# Reshaping a nanobody against the regulator of nucleoside diphosphate kinase

The target was a bacterial protein, the regulator of nucleoside diphosphate kinase.

Target sequence: MSRPQILLTVEDYNRLRALLTSRVAQYVSGSERLAELRTELQRARVVESGEVPADVVTMNSIITFRDLDTDELETYMLVYPGDADISKGRLSVLAPIGTAILGFRVGDEVRWGVPVGWRKLRIETLVYQPERGGTDVLAEADLYQSSI

The binder was a nanobody, numbered here sequentially along its chain.

Starting design: QVQLVETGGGLVQAGGSLRLSCAASGRTSGINAVAWFRQAPGTEREFVALIVPHDITLYADSVKGRFVISRDNDKNMAYLQMNSLKSEDTAIYYCGANDLNVPGAPNPTRNPGYWGQGTQVTVSS

A model of the two together, with the target as the first chain:
Amino acid sequence: MSRPQILLTVEDYNRLRALLTSRVAQYVSGSERLAELRTELQRARVVESGEVPADVVTMNSIITFRDLDTDELETYMLVYPGDADISKGRLSVLAPIGTAILGFRVGDEVRWGVPVGWRKLRIETLVYQPERGGTDVLAEADLYQSSI
Amino acid sequence: QVQLVETGGGLVQAGGSLRLSCAASGRTSGINAVAWFRQAPGTEREFVALIVPHDITLYADSVKGRFVISRDNDKNMAYLQMNSLKSEDTAIYYCGANDLNVPGAPNPTRNPGYWGQGTQVTVSS
Repeated sequence: MSRPQILLTVEDYNRLRALLTSRVAQYVSGSERLAELRTELQRARVVESGEVPADVVTMNSIITFRDLDTDELETYMLVYPGDADISKGRLSVLAPIGTAILGFRVGDEVRWGVPVGWRKLRIETLVYQPERGGTDVLAEADLYQSSI
Repeated sequence: QVQLVETGGGLVQAGGSLRLSCAASGRTSGINAVAWFRQAPGTEREFVALIVPHDITLYADSVKGRFVISRDNDKNMAYLQMNSLKSEDTAIYYCGANDLNVPGAPNPTRNPGYWGQGTQVTVSS
């Protein structure tokens, strides 16, 4: 399936590359999943953390997405495999859904494979993006102080 | 309409602990995110902690490791356990709540849809 070019921060790109060559990646994901992520990294547009758009799913983002087959909404944090715990809402980037949403934007529809066919989801809300979280509060405070 | 009421504030010695509660009432169905904010005199209101579905939690750097957010959805309650309190933690603490399942919902780390009235926490040296 031809997918749009994903956006990654330099930091996320470098860590994901290191992940793909690690022994941990071999234990927690099949070779097909790793190949898919590797292909996406090779195609990715890489930007500095300060330049990533506020609507892009980055590593350690908290996202709400809608399953377009059931119309149900789910909220997860996208994490590296070592932090994964689906019962606590921490979704591995190497899980099928995690790989499918990385680097896409709010409003995008993405697909992932299931045993019977394909499922579609829409990225509804980026609840938290590490690159914009607390930094936006500090930046706003700086602007206020400057204008006084 | 949803009403939020904070309790548990008060005066405490530095190094001490307090537990804040946030009680939600009214049309609470759909409320699935709760956040705590605080505002010290002469400052802007700042984010403290967030809990969302699956009990995913997020903390401001200034409180990580000292504060623990939790909730009891059956009682429509959220809690902020504050340990190892410092004088810098003195502020009015507000709870906020959101429904993350509403498209275009405000970012709960900045502007929750509902606010409580606040409870004063004062940490003495």

The site lay across the target's strands and adjoining loops. The nanobody's CDR2 loop met target I62, T75, Y76, M77, K88, G89 and Y128, while CDR3 reached L73, V127, R132 and D136. All structures were modeled, and every binding outcome is a prediction drawn from them, not a measurement.

## Round 1: L58G

With L58G, computed binding went up sharply. The CDR2 leucine had rested against target Y128, whereas glycine only grazed Y128 and I62. The nanobody shifted, its framework F47 meeting target Y128 and G133 and its Y59 backbone forming a hydrogen bond with Y128.

Binder N101 lost its packing against target L73, and binder R110 its salt bridge with D136. Removing the side chain probably let its neighbors settle closer, outweighing those losses. This became the working design.

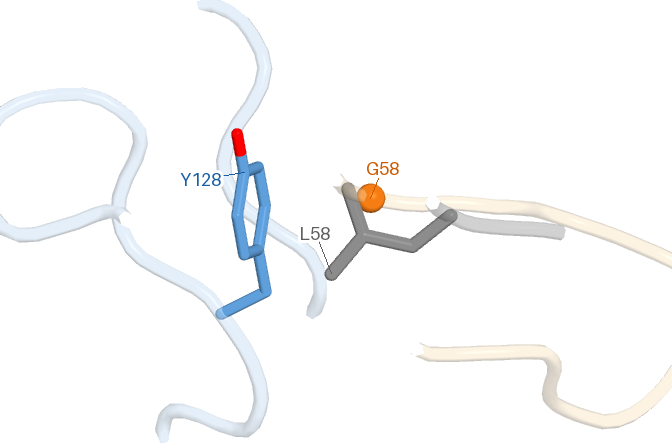
L58G beside target Y128, with the old side chain in gray, the new one in orange and target residues in blue. These views use one predicted model apiece and draw its polar contacts as dashes; the text goes by what most predictions agree on, which may be fewer bonds.

## Round 2: V52P and A105L

V52P with A105L was far inferior by the score, and both were dropped. In CDR2, V52 had leaned on target T75, while A105 in CDR3 had only brushed T125. No reliable pose emerged for the variant. Proline restricts the backbone and leucine needs more room than alanine, so either could have been responsible.

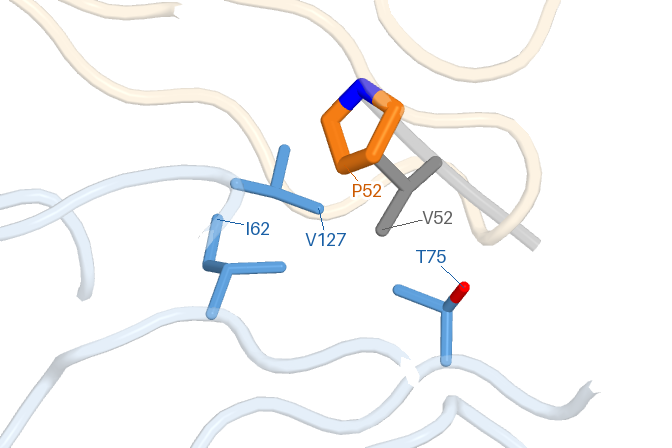
V52P with target I62, T75 and V127.

## Round 3: A105V and R110Q

A105V and R110Q left predicted binding essentially unchanged and were not kept. Valine lost the alanine's faint contact with target T125. Glutamine traded light touches on target L138 and D142 for equally light ones on T135 and V137, and framework E44 left target V137. Having already lost its salt bridge, the arginine seemed dispensable.

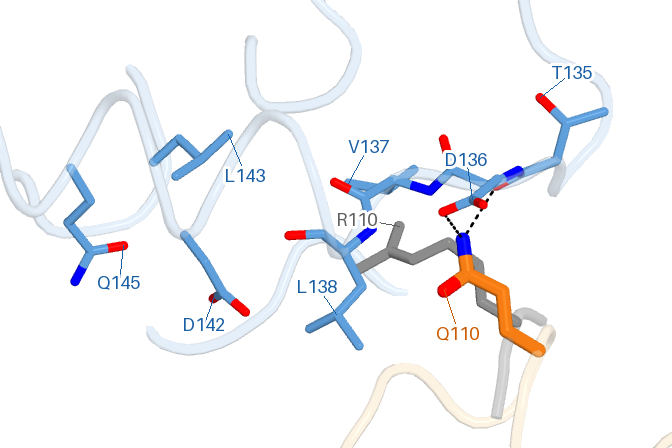
R110Q near target T135, V137, L138 and D142.

## Round 4: I56V and L100N

I56V and L100N together were computed to be highly unfavorable, so the working design stood. Binder I56 had nestled among target I62, Y76, M77 and G89, and L100 had covered V127. The variant could not be placed with confidence. Both changes removed nonpolar surface from a hydrophobic contact, a plausible cause, though their effects could not be separated.

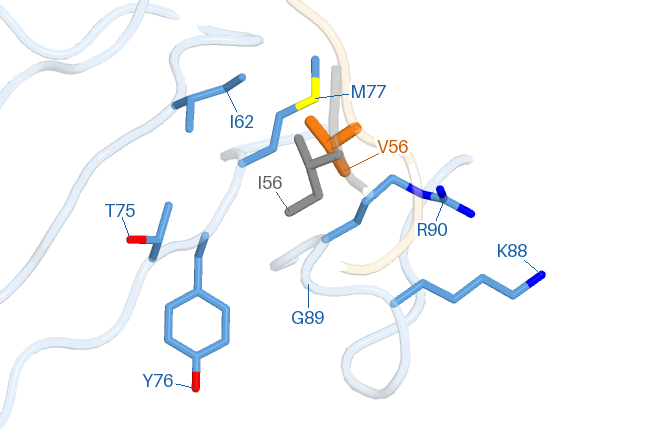
I56V among target I62, Y76, M77 and G89.

## Round 5: I56D and G104R

Predicted binding was greatly reduced by I56D with G104R, and the pair was discarded without yielding a dependable pose. Aspartate would bring a charge to the largely nonpolar patch around target I62 and M77, where shedding water is costly. Arginine replaced a flexible CDR3 glycine whose backbone had hydrogen-bonded to target E124. Either might have disrupted the fit.

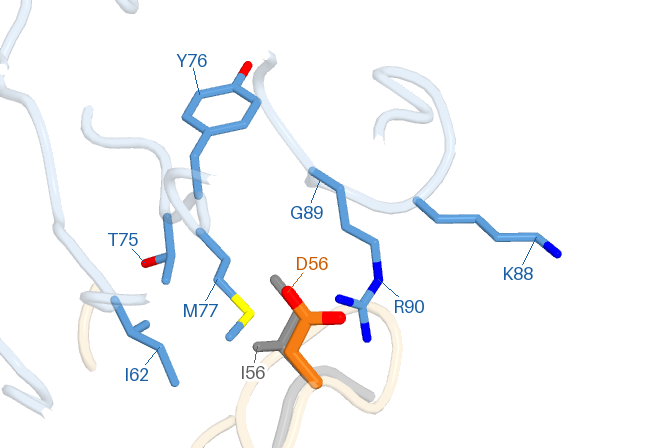
I56D, laid onto the earlier design's pose, with target I62, Y76, M77 and G89.

## Round 6: G58T and L100V

G58T plus L100V was predicted to destabilize the complex and was set aside. Threonine pressed against target I62 and Y128, which glycine had only skimmed. Valine stayed on target V127 and added a backbone hydrogen bond to T125.

The pose moved, bringing binder L50, I56 and T57 to target Y128, T75 and R90, respectively, but separating binder E44, F47 and V52 from target V137, G133 and T75. New contacts at the changed positions had not made a better interface overall.

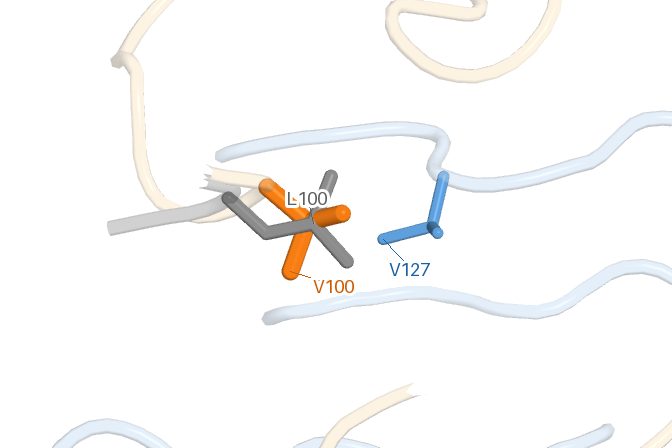
L100V beside target V127, with the old binder laid onto the new pose.

## Round 7: V52T and R110Y

Computed binding fell steeply with V52T and R110Y, and neither was retained. No trustworthy pose was found. Threonine resembles valine in shape but would put a hydroxyl into the contact with target T75, while tyrosine would add a rigid ring near L138 and D142. Round 3 suggested that losing the arginine was tolerable, leaving either new side chain under suspicion.

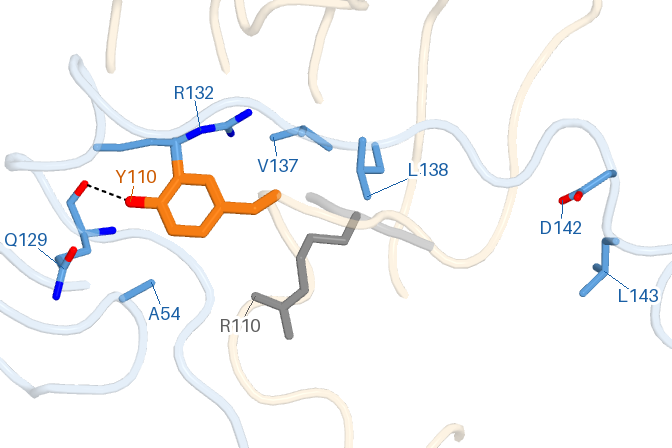
R110Y near target V137, L138, D142 and L143.

## Round 8: G104T

G104T alone was inferior by the score, so glycine stayed. Its backbone hydrogen bond to target E124 vanished, and threonine found no lasting partner. Binder N107 also lost its hydrogen bond to the target L126 backbone and its packing against V127, while E44 left target V137. Glycine may have allowed a CDR3 shape that a branched residue could not easily adopt.

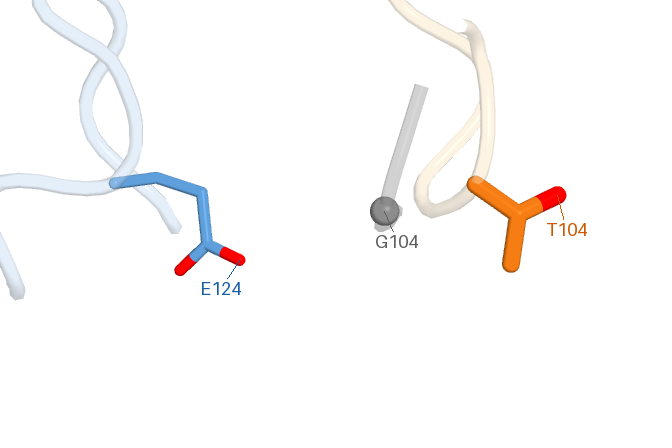
G104T beside target E124.

## Round 9: Y59K

Y59K made no real difference to predicted binding and was not adopted. The hydrogen bond to target Y128 survived, as it used the binder's backbone and did not need the ring. Elsewhere, binder L100 gained contact with target T75, while T109 lost a hydrogen bond to the V127 backbone.

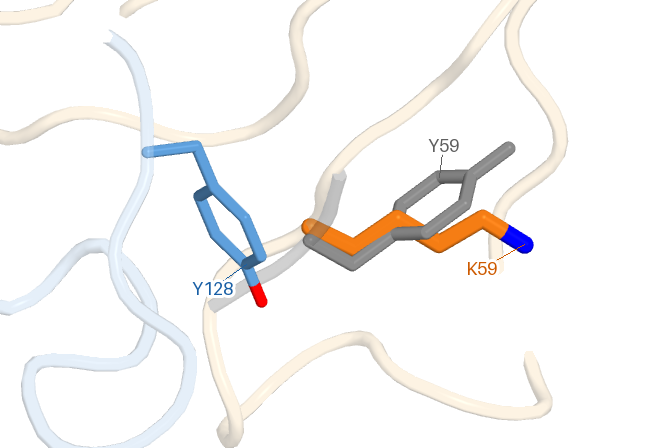
Y59K beside target Y128.

## Round 10: G58D and P108E

The pairing of G58D and P108E was predicted to destabilize the complex severely and went no further. The variant had no convincing pose. Aspartate put bulk and charge into the space by target Y128, and glutamate replaced a CDR3 proline that had lain against V127. Carboxylates generally suit such nonpolar contacts poorly, but neither change was tested alone.

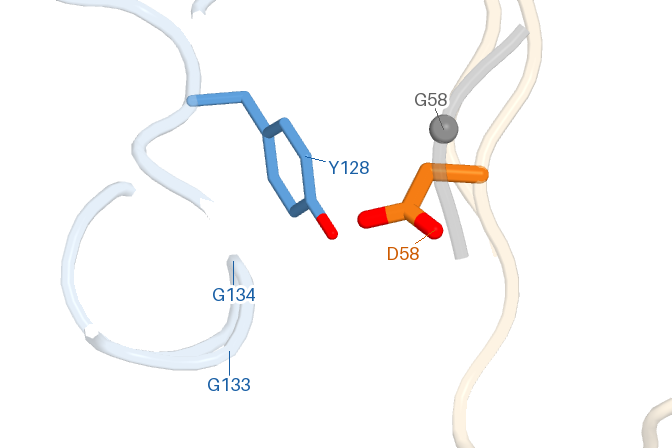
G58D near target Y128, G133 and G134.

## Round 11: G58F and N107K

G58F with N107K proved far inferior by the score and was rejected. Again the pose was too uncertain to interpret. Phenylalanine may have crowded target I62 and Y128. Lysine, long and charged, may have been unable to reproduce the asparagine's hydrogen bond to the target L126 backbone or its fit against V127.

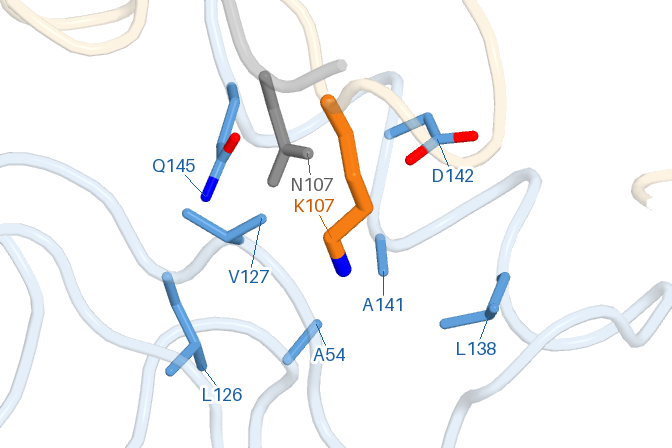
N107K near target L126, V127, L138 and D142.

## Round 12: P53N and N101S

Predicted binding was improved by P53N and N101S, and both entered the working design. In CDR2, asparagine touched target T75 more lightly than proline had. In CDR3, serine remained at the fringe of L73.

Binder D55 gained a salt bridge with target R90, while binder E44 and H54 lost contact with V137 and G89. Replacing proline might have freed CDR2 to form that bridge, although the gain could be credited only to the pair.

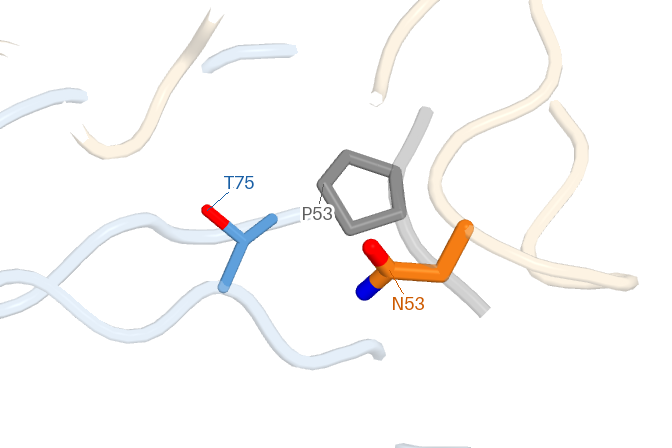
P53N beside target T75.

## Round 13: G58L

Restoring leucine through G58L sent computed binding down sharply, and glycine was kept. Leucine again lay against target Y128, and the pose shifted. Binder I56 picked up target T75, but the D55 salt bridge to R90 and the Y59 backbone hydrogen bond to Y128 were both lost. This mirrored round 1 and supported the idea that bulk here held the neighboring residues off the target.

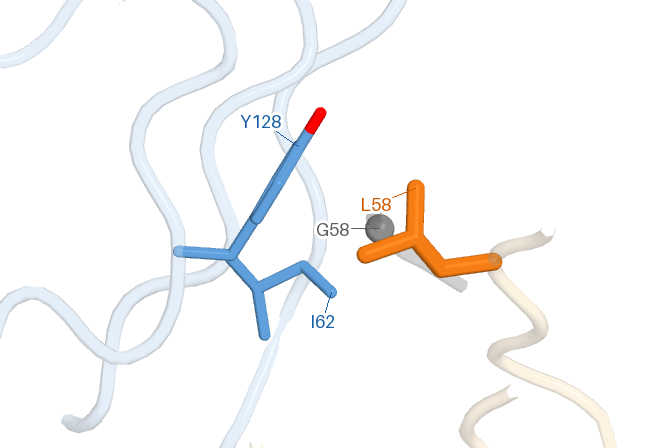
G58L with target I62 and Y128.

## Round 14: V102R

V102R scored about level with the working design and was left out. Both side chains made only glancing contact with target L73, though the neighboring binder P103 lost its packing there. This CDR3 position probably had enough solvent around it to accommodate a long, charged residue.

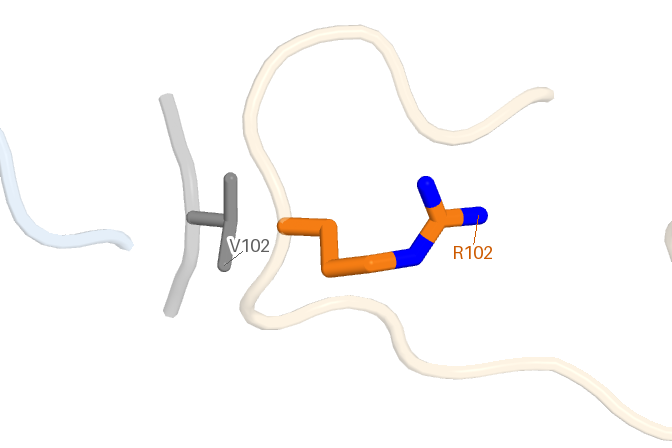
V102R, with no target residue close enough to be drawn.

## Round 15: Y59W and S101T

Y59W and S101T were computed to be roughly neutral, so neither was carried forward. Tryptophan preserved the backbone hydrogen bond to target Y128, as lysine had, and threonine stayed at the edge of L73. The extra bulk found no new partner at either position.

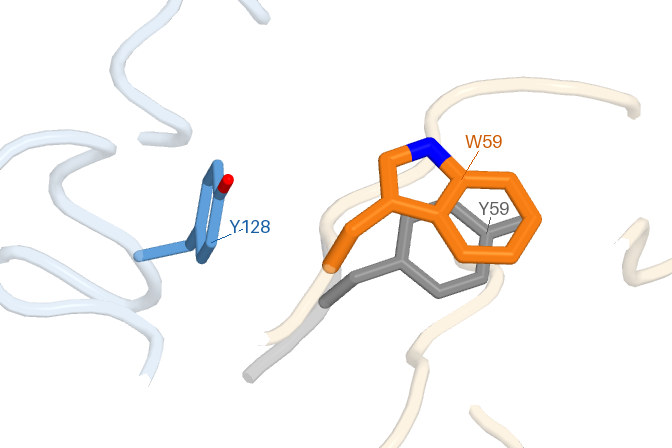
Y59W beside target Y128.

## Round 16: I56L and D99N

I56L with D99N was superior by the score and became the working design. Leucine kept the isoleucine's contacts with target I62, Y76, M77 and G89 and extended to T75 and R90. The pose adjusted, with binder L100 settling against target V127.

Leucine branches farther from the backbone, which may have fitted this patch better. Position 99 in CDR3 had no persistent target contact before or after, but removing its charge could have helped indirectly.

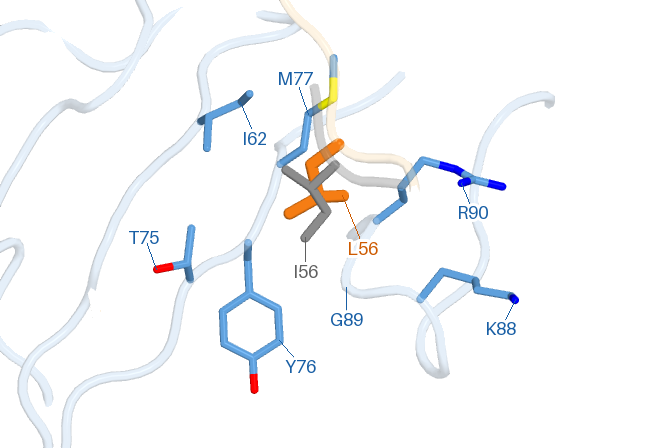
I56L among target I62, T75, Y76, M77, G89 and R90.

## Round 17: G113K

Predicted binding was about the same with G113K, which was not taken up. Neither glycine nor lysine engaged the target consistently from this late CDR3 position, so the added charge apparently had little to act on.

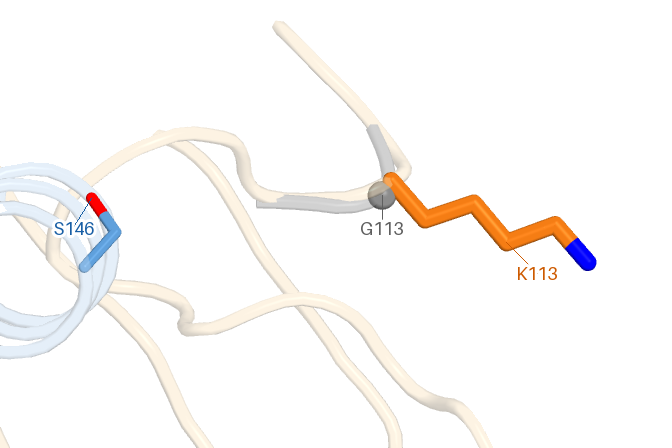
G113K near target S146.

## Round 18: V52L and P108W

V52L and P108W were computed to be strongly unfavorable and were abandoned. Leucine lost the valine's contact with target T75 and only brushed I62, while tryptophan remained against V127. In the shifted pose, binder L50 met target Y128, but L56 lost T75 and Y76, and N107 lost its hydrogen bond to the L126 backbone. One or both larger side chains probably displaced their neighbors.

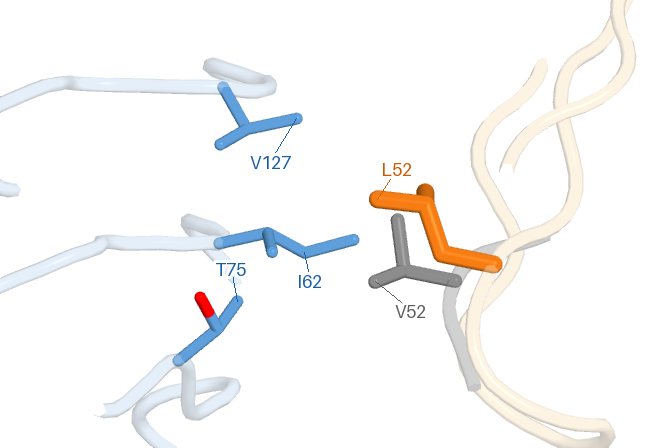
V52L with target I62, T75 and V127.

## The final design

The best design was that of round 16, carrying P53N, I56L, L58G, D99N and N101S. It was far superior to the start by the score, and its interface was predicted with confidence.

Final design: QVQLVETGGGLVQAGGSLRLSCAASGRTSGINAVAWFRQAPGTEREFVALIVNHDLTGYADSVKGRFVISRDNDKNMAYLQMNSLKSEDTAIYYCGANNLSVPGAPNPTRNPGYWGQGTQVTVSS

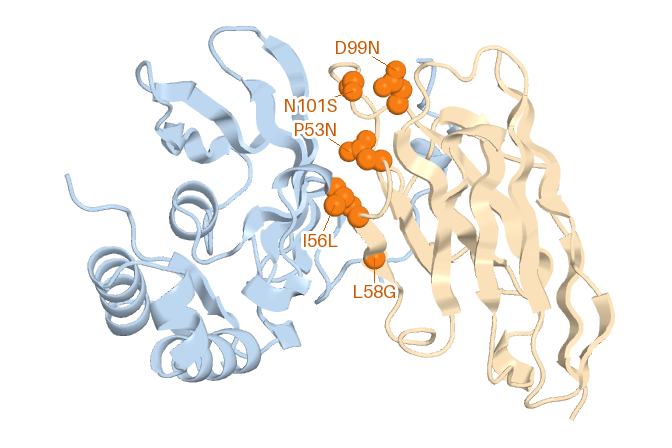
The whole final complex, with the target in pale blue, the binder in pale orange and side chains that differ from the start as orange spheres.

## What this target wants from a binder

The predictions favor, most clearly, glycine at binder position 58, apparently leaving room for F47 and the backbone of residue 59 to meet target Y128. Nearby, they favor hydrophobic L56 in the patch around target I62, Y76 and M77, compact V52 against T75, and acidic D55 opposite R90.

In CDR3, the favored design laid nonpolar L100 and P108 against target V127, and P103 against L73. Polar N107 and T109 hydrogen-bonded to the target backbone along L126 and V127, and N111 did so at D142 and L143. Glycine was preferred to threonine at binder position 104, whereas positions 59, 102 and 113 accepted very different side chains without predicted gain.

The predictions argue against adding bulk at binder position 58 or 104. More tentatively, since these changes came in pairs, they discourage replacing V52 or N107, shrinking or charging residue 56, making residue 100 polar, and putting a charge or large ring at 108.